Designing a minibinder against a DUF4375 domain

Our target was a DUF4375 domain-containing protein from Planctomycetaceae. The site was a largely helical surface with adjoining loops, mixing hydrophobic side chains with polar and charged ones.

Target sequence: MSERLEEKTNPLMEAVTSDARWELEDELLVQVLGFTLYGYAFGVGRVIFLMDVEDINASVAGQLAALGVGPKYAQGLVEAAFECFMNEEDQSVHSQLVNIGHSHIASEDLSECVESIFKNTETLREHME

We began with a 63-residue minibinder, modelled as an N-terminal loop followed by two helices.

Starting sequence: MSLIDQLAIKSIKTLTNSIKLEIEVIGKMIKEGAPKEDIEAHIDNLKKLITQLKRRIKLEKSQ

Here is the predicted structure of the unmutated complex.
Amino acid sequence: MSERLEEKTNPLMEAVTSDARWELEDELLVQVLGFTLYGYAFGVGRVIFLMDVEDINASVAGQLAALGVGPKYAQGLVEAAFECFMNEEDQSVHSQLVNIGHSHIASEDLSECVESIFKNTETLREHME
Amino acid sequence: MSLIDQLAIKSIKTLTNSIKLEIEVIGKMIKEGAPKEDIEAHIDNLKKLITQLKRRIKLEKSQ
Repeated sequence: MSERLEEKTNPLMEAVTSDARWELEDELLVQVLGFTLYGYAFGVGRVIFLMDVEDINASVAGQLAALGVGPKYAQGLVEAAFECFMNEEDQSVHSQLVNIGHSHIASEDLSECVESIFKNTETLREHME
Repeated sequence: MSLIDQLAIKSIKTLTNSIKLEIEVIGKMIKEGAPKEDIEAHIDNLKKLITQLKRRIKLEKSQ
């Protein structure tokens, strides 16, 4: 059930969106959050709550849309995250962000995951400049 | 160091804990007779975590 998944993802979302570095207008940051959130939610949803993938995807899309991005943007991001996560040969930046989020499913404190979202955004921004 | 390696903000401890959790879940599913498809999905998740651990170890050995 998506409500149980959100009990795990809400602390991550709250920690990120309450951080002074958070800006909804920063599309790169929104993308890093979205791919990282997807990996975390996928792992928690499958491993802890034994959820179907479709229910996980709907929950993540809903959480992203609730930030204030468009619903189609949120759905597109989730679809992209799912596709790159399922492709074992995918070596993209997006695939690694999903894998990073996925690696935190047993974390006692999500502060490392929160910090990774902001630091990885800056690493990517610097690479693009 | 590749851009992908620069993005890996994770500890070996965190990865190991996640791997341990998935192994415990798989063991419980086998003991309780869970559907084969569900067990296989969890094995796939475990493989992804192991791949990340291998990447982290390889990165440390190359430095």

Every structure and every effect on binding described here came from computation, with no experiment behind it. Each step mutated the best design so far, the template, and was compared with it.

Step 1. N45F, in the binder's second helix, was predicted to weaken binding. The asparagine had only grazed target F42, V47 and H102. An aromatic ring might seem suited to such neighbors, but the variant could not be placed reliably, so its contacts offered no explanation. The template stayed.

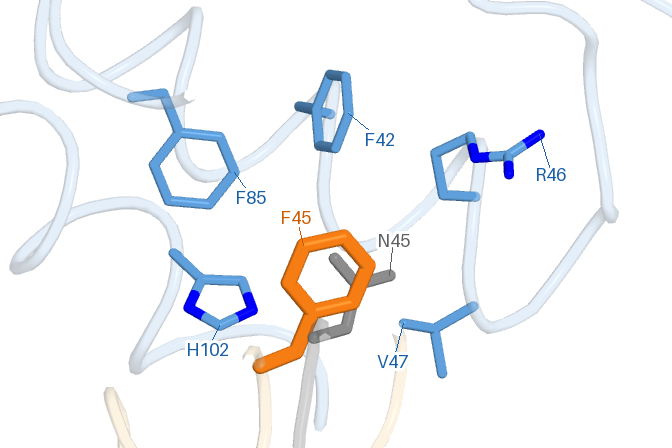
N45F near target F42, V47 and H102, with the old side chain gray, the new one orange and target residues blue. Dashes in these pictures mark polar contacts in a single prediction; the description keeps to bonds found in a majority of the models.

Step 2. Q52T, farther along that helix, lowered predicted affinity and was dropped. The glutamine had rested against target N99, and the variant had no dependable pose. Threonine, shorter and less comfortable in a helix, may have lacked the reach.

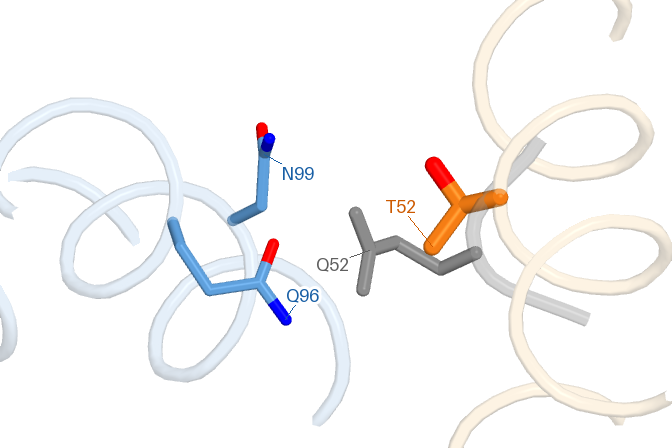
Q52T, overlaid on the earlier design's pose, with target Q96 and N99.

Step 3. K10E in the loop and A41E in the second helix together raised predicted affinity greatly. The lysine had only brushed target Q96 and S103, whereas the glutamate lay against I100, S103 and H104. Binder E41 turned a faint contact with target R46 into a salt bridge, and binder S11 gained hydrogen bonds to target E112. Either mutation could have driven the gain, and both entered the template.

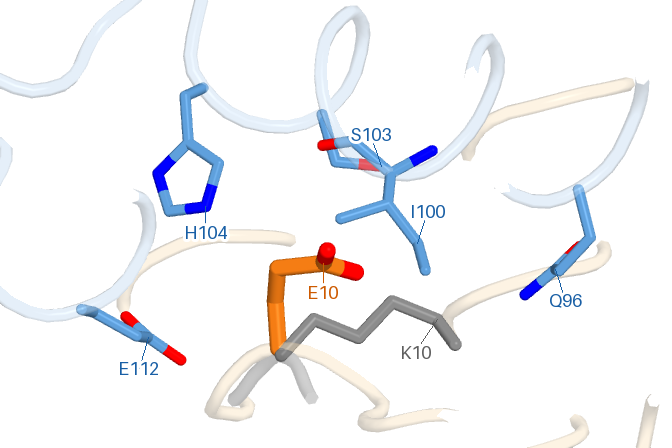
K10E with target Q96, I100, S103, H104 and E112.

Step 4. E10Q, at the same loop position, was predicted to strengthen binding and was carried forward. Glutamine gave up contact with target I100 but stayed against S103 and H104, now hydrogen bonding to S103. A neutral amide, able to donate as well as accept hydrogen bonds, probably suited a spot near the acidic target E112.

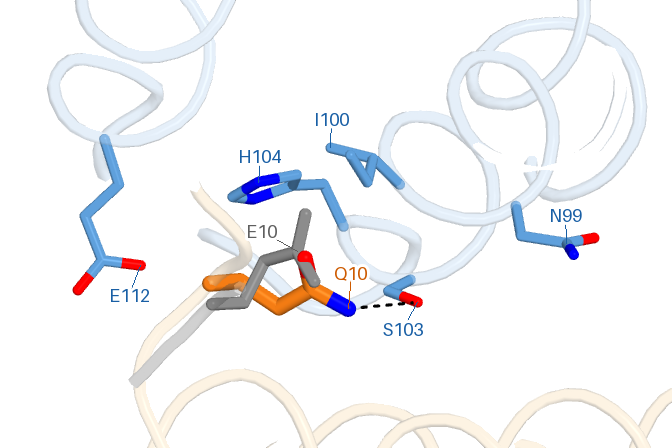
E10Q with target N99, I100, S103, H104 and E112.

Step 5. With L15M in the first helix and E41R and N45D in the second, predicted affinity fell sharply, and no trustworthy pose emerged. Binder L15 had scarcely met target S103, N45 had leaned on F85, and E41 had paired with R46. Facing arginine with arginine was a plausible cause, though the mutations were not separated. We kept none.

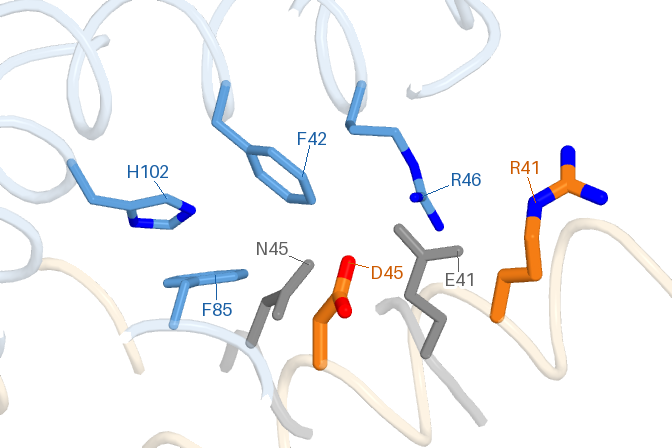
N45D and E41R with target F42, R46, F85 and H102.

Step 6. T14V, in the first helix, was predicted to weaken binding, leaving the template unchanged. Valine has nearly the shape of threonine and kept the contact with target H104. Without a hydroxyl, however, it lost the hydrogen bond to target E112, which likely explained the cost.

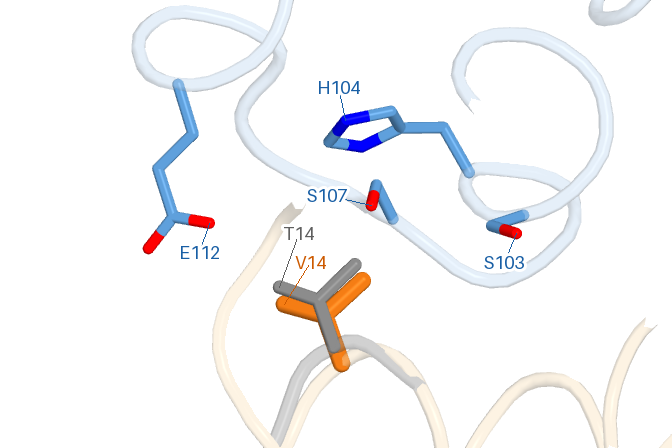
T14V with target S103, H104, S107 and E112.

Step 7. S11Y in the loop and L21Y in the first helix gave a much lower predicted affinity and were discarded. Binder S11 had hydrogen bonded to target E112, while L21 had nestled against V47, I105 and A106. The variant's placement was uncertain; either tyrosine may have been too bulky.

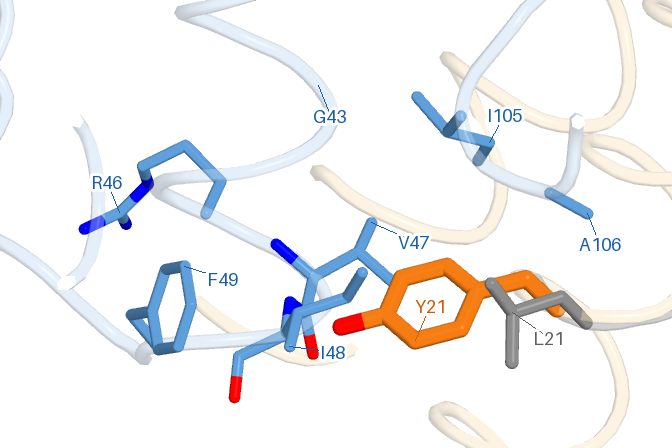
L21Y, overlaid on the earlier design's pose, with target V47, I48, I105 and A106.

Step 8. I9G, in the loop, raised predicted affinity and joined the template. The isoleucine's contact with target I100 gave way to a hydrogen bond from the glycine backbone to H104. Binder Q10 switched its hydrogen bond from target S103 to Q96, and L21 reached I48. Glycine's flexibility may have let the loop settle differently, outweighing the lost hydrophobic contact.

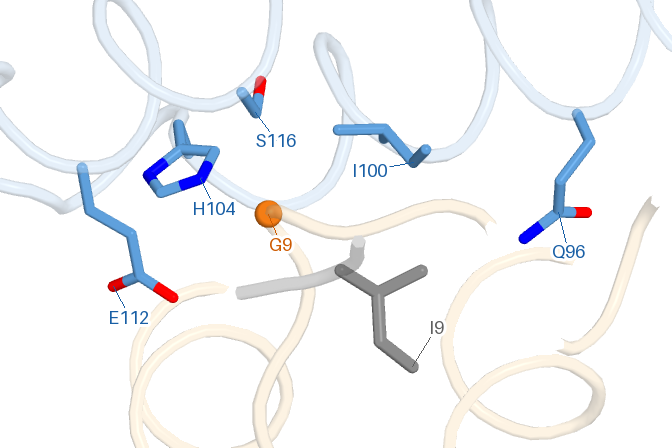
I9G with target Q96, I100, H104, E112 and S116.

Step 9. The loop mutations I4Y and L7H were predicted to weaken binding severely, and the template stood. Binder I4 had sat against target S92, V93 and Q96, and L7 against Q96, N120 and L124. No reliable pose was found. More polar rings perhaps fitted this partly hydrophobic patch poorly, but neither could be blamed individually.

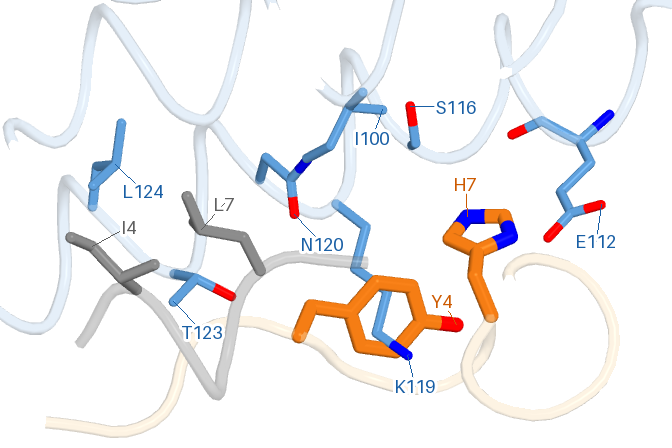
L7H and I4Y, overlaid on the earlier design's pose, with target I100, N120, T123 and L124.

Step 10. Predicted affinity was higher with A8S in the loop, S18A in the first helix and N45F in the second, and all were kept. Binder S8 added a side-chain hydrogen bond to target N120 alongside the existing backbone one. A18 lost the serine's hydrogen bonds to the backbone of target S103 and I105 but fitted against both residues. F45 extended the asparagine's contact with target F85 to F42, R46 and V47. N45F alone had lowered predicted affinity in step 1, so its effect apparently depended on the surrounding sequence, and its share of this gain was unknown.

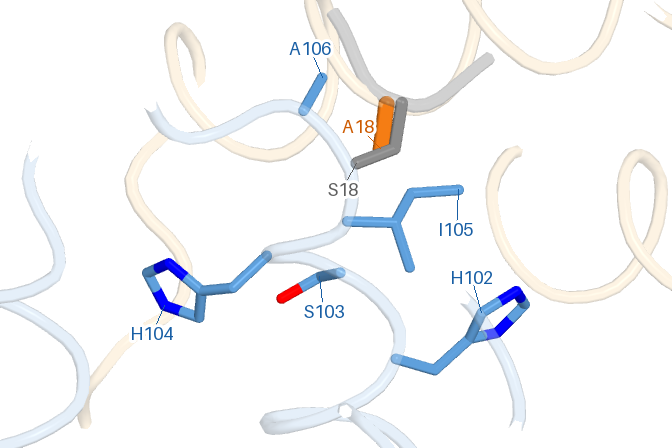
S18A with target H102, S103, H104, I105 and A106.

Step 11. L49A, in the second helix, caused a large drop in predicted affinity and was set aside. Leucine had covered target H102 and S103, whereas alanine made no lasting contact. The distant hydrogen bonds between binder S11 and target E112 also vanished, suggesting that the leucine helped seat the whole binder.

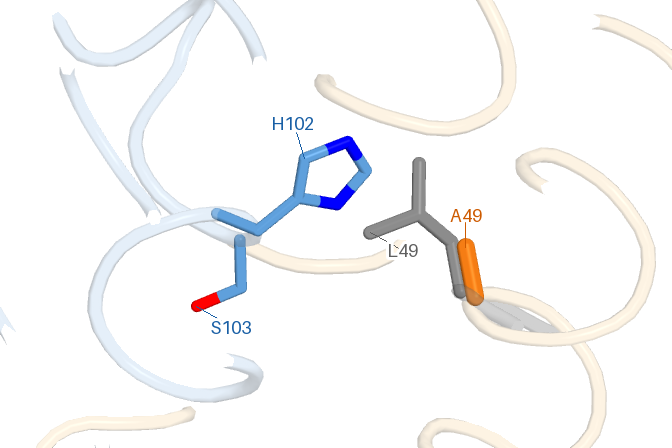
L49A with target H102 and S103.

Step 12. S8A, a reversion in the loop, left predicted affinity essentially unchanged, so the template retained serine. Alanine lost the side-chain hydrogen bond to target N120, kept the backbone one and touched K119. The hydroxyl thus seemed dispensable, pointing to S18A, N45F or both as the source of the gain in step 10.

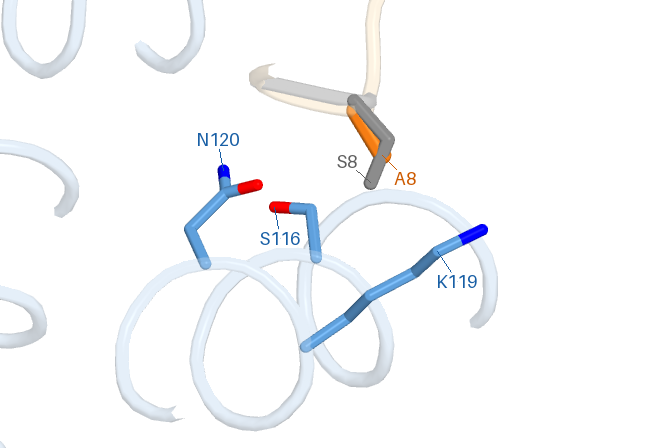
S8A with target S116, K119 and N120.

Step 13. K48W, in the second helix, was predicted to weaken binding greatly and went no further. The lysine had lain along target F85 and hydrogen bonded to its backbone. Tryptophan met N99 instead, and the salt bridge from binder D38 to target R46 disappeared. A rigid ring apparently could not replace a flexible chain with a charged tip.

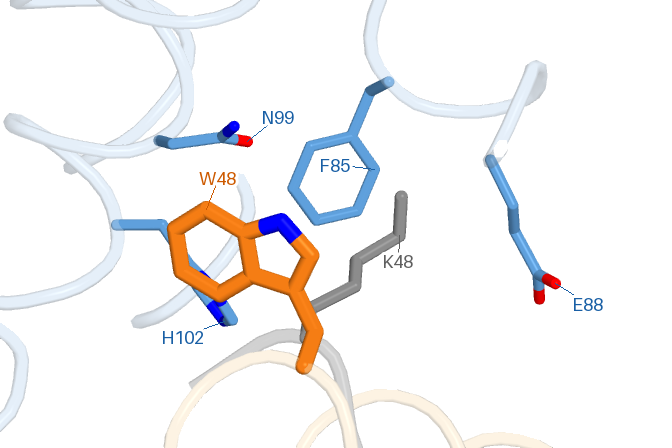
K48W with target F85, E88, N99 and H102.

Step 14. L7F, in the loop, made no appreciable difference to predicted affinity and was not adopted. Phenylalanine kept the leucine's contacts with target Q96, N120, T123 and L124, and added V93, L97 and I100. But binder L3 left target V93, I4 left S92, and D38 lost its salt bridge, so gains and losses may have cancelled.

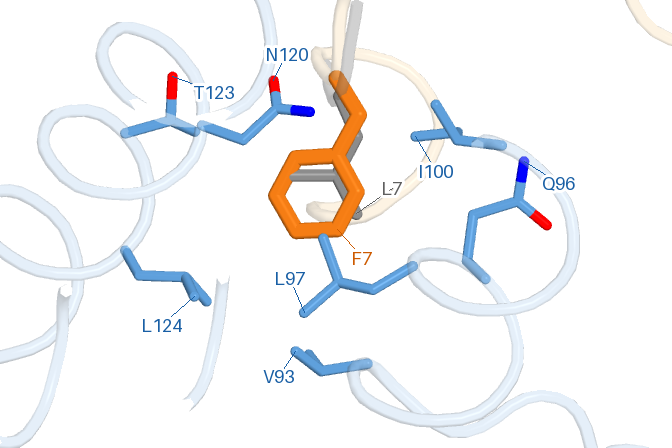
L7F with target V93, Q96, L97, I100, N120, T123 and L124.

Step 15. Combining S11R in the loop with E41H in the second helix lowered predicted affinity, and neither was kept. Arginine replaced the serine's hydrogen bonds to target E112 with a salt bridge, while binder T14 lost its own bond to E112. Histidine hardly reached target R46, whose salt bridges to binder E41 and D38 were both gone. The new charge pair seemingly could not repay those losses.

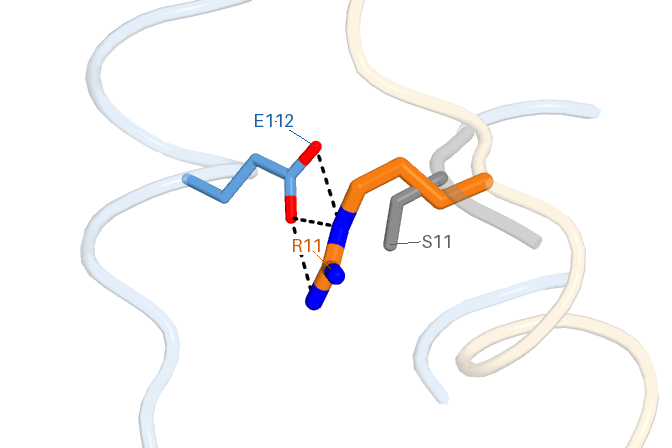
S11R with target E112.

Step 16. A18K and E22M, both in the first helix, reduced predicted affinity substantially and were rejected. The lysine stayed against target S103 and I105 and added a hydrogen bond to H102, while methionine touched V47 as glutamate had. Elsewhere, binder L15, L21 and K48 lost contact with target S103, I48 and F85, respectively. The long lysine may have shifted the helices, although the mutations were not tested apart.

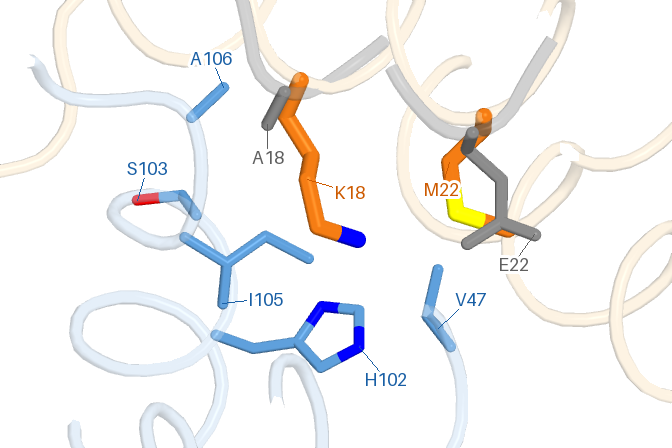
A18K and E22M with target V47, H102, S103, I105 and A106.

The best design overall came from step 10. It differed from the start by A8S, I9G, K10Q, S18A, A41E and N45F, with a confidently modelled interface and a much higher predicted affinity.

Final sequence: MSLIDQLSGQSIKTLTNAIKLEIEVIGKMIKEGAPKEDIEEHIDFLKKLITQLKRRIKLEKSQ

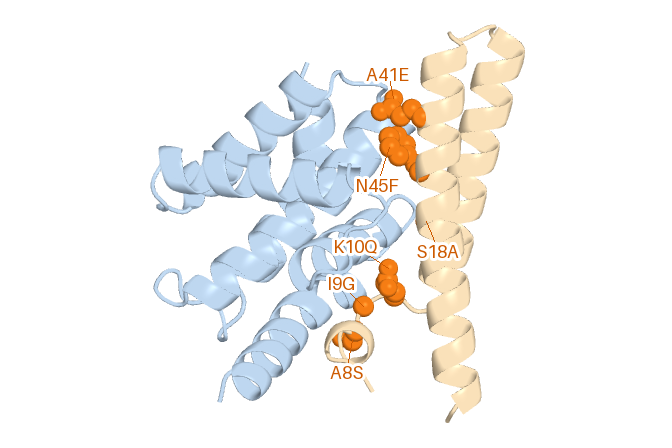
The final complex, with the target pale blue, the binder pale orange and side chains that differ from the start as orange spheres.

So what did this target want? In the binder's loop, the predictions favored hydrophobic residues at 3, 4 and 7 over the patch around target V93 and L124, with leucine and phenylalanine comparable at 7. Position 8 accepted alanine or serine, while glycine at 9 and glutamine at 10 each helped. Hydroxyls at 11 and 14 suited target E112.

Along the helices, they favored leucine at 49 against target H102 and S103, lysine at 48 against F85, and glutamine at 52 beside N99. The best design also had a small residue at 18, leucine at 21, acidic residues at 38 and 41 facing target R46, and phenylalanine at 45, though that last choice depended on context.

The predictions argued against shortening 49 or 52, removing the hydroxyl at 14, or putting tryptophan at 48. Less certainly, because these mutations came in groups, they disfavored losing the acid at 41, bulky replacements at 11, 18 and 21, and polar rings at 4 and 7.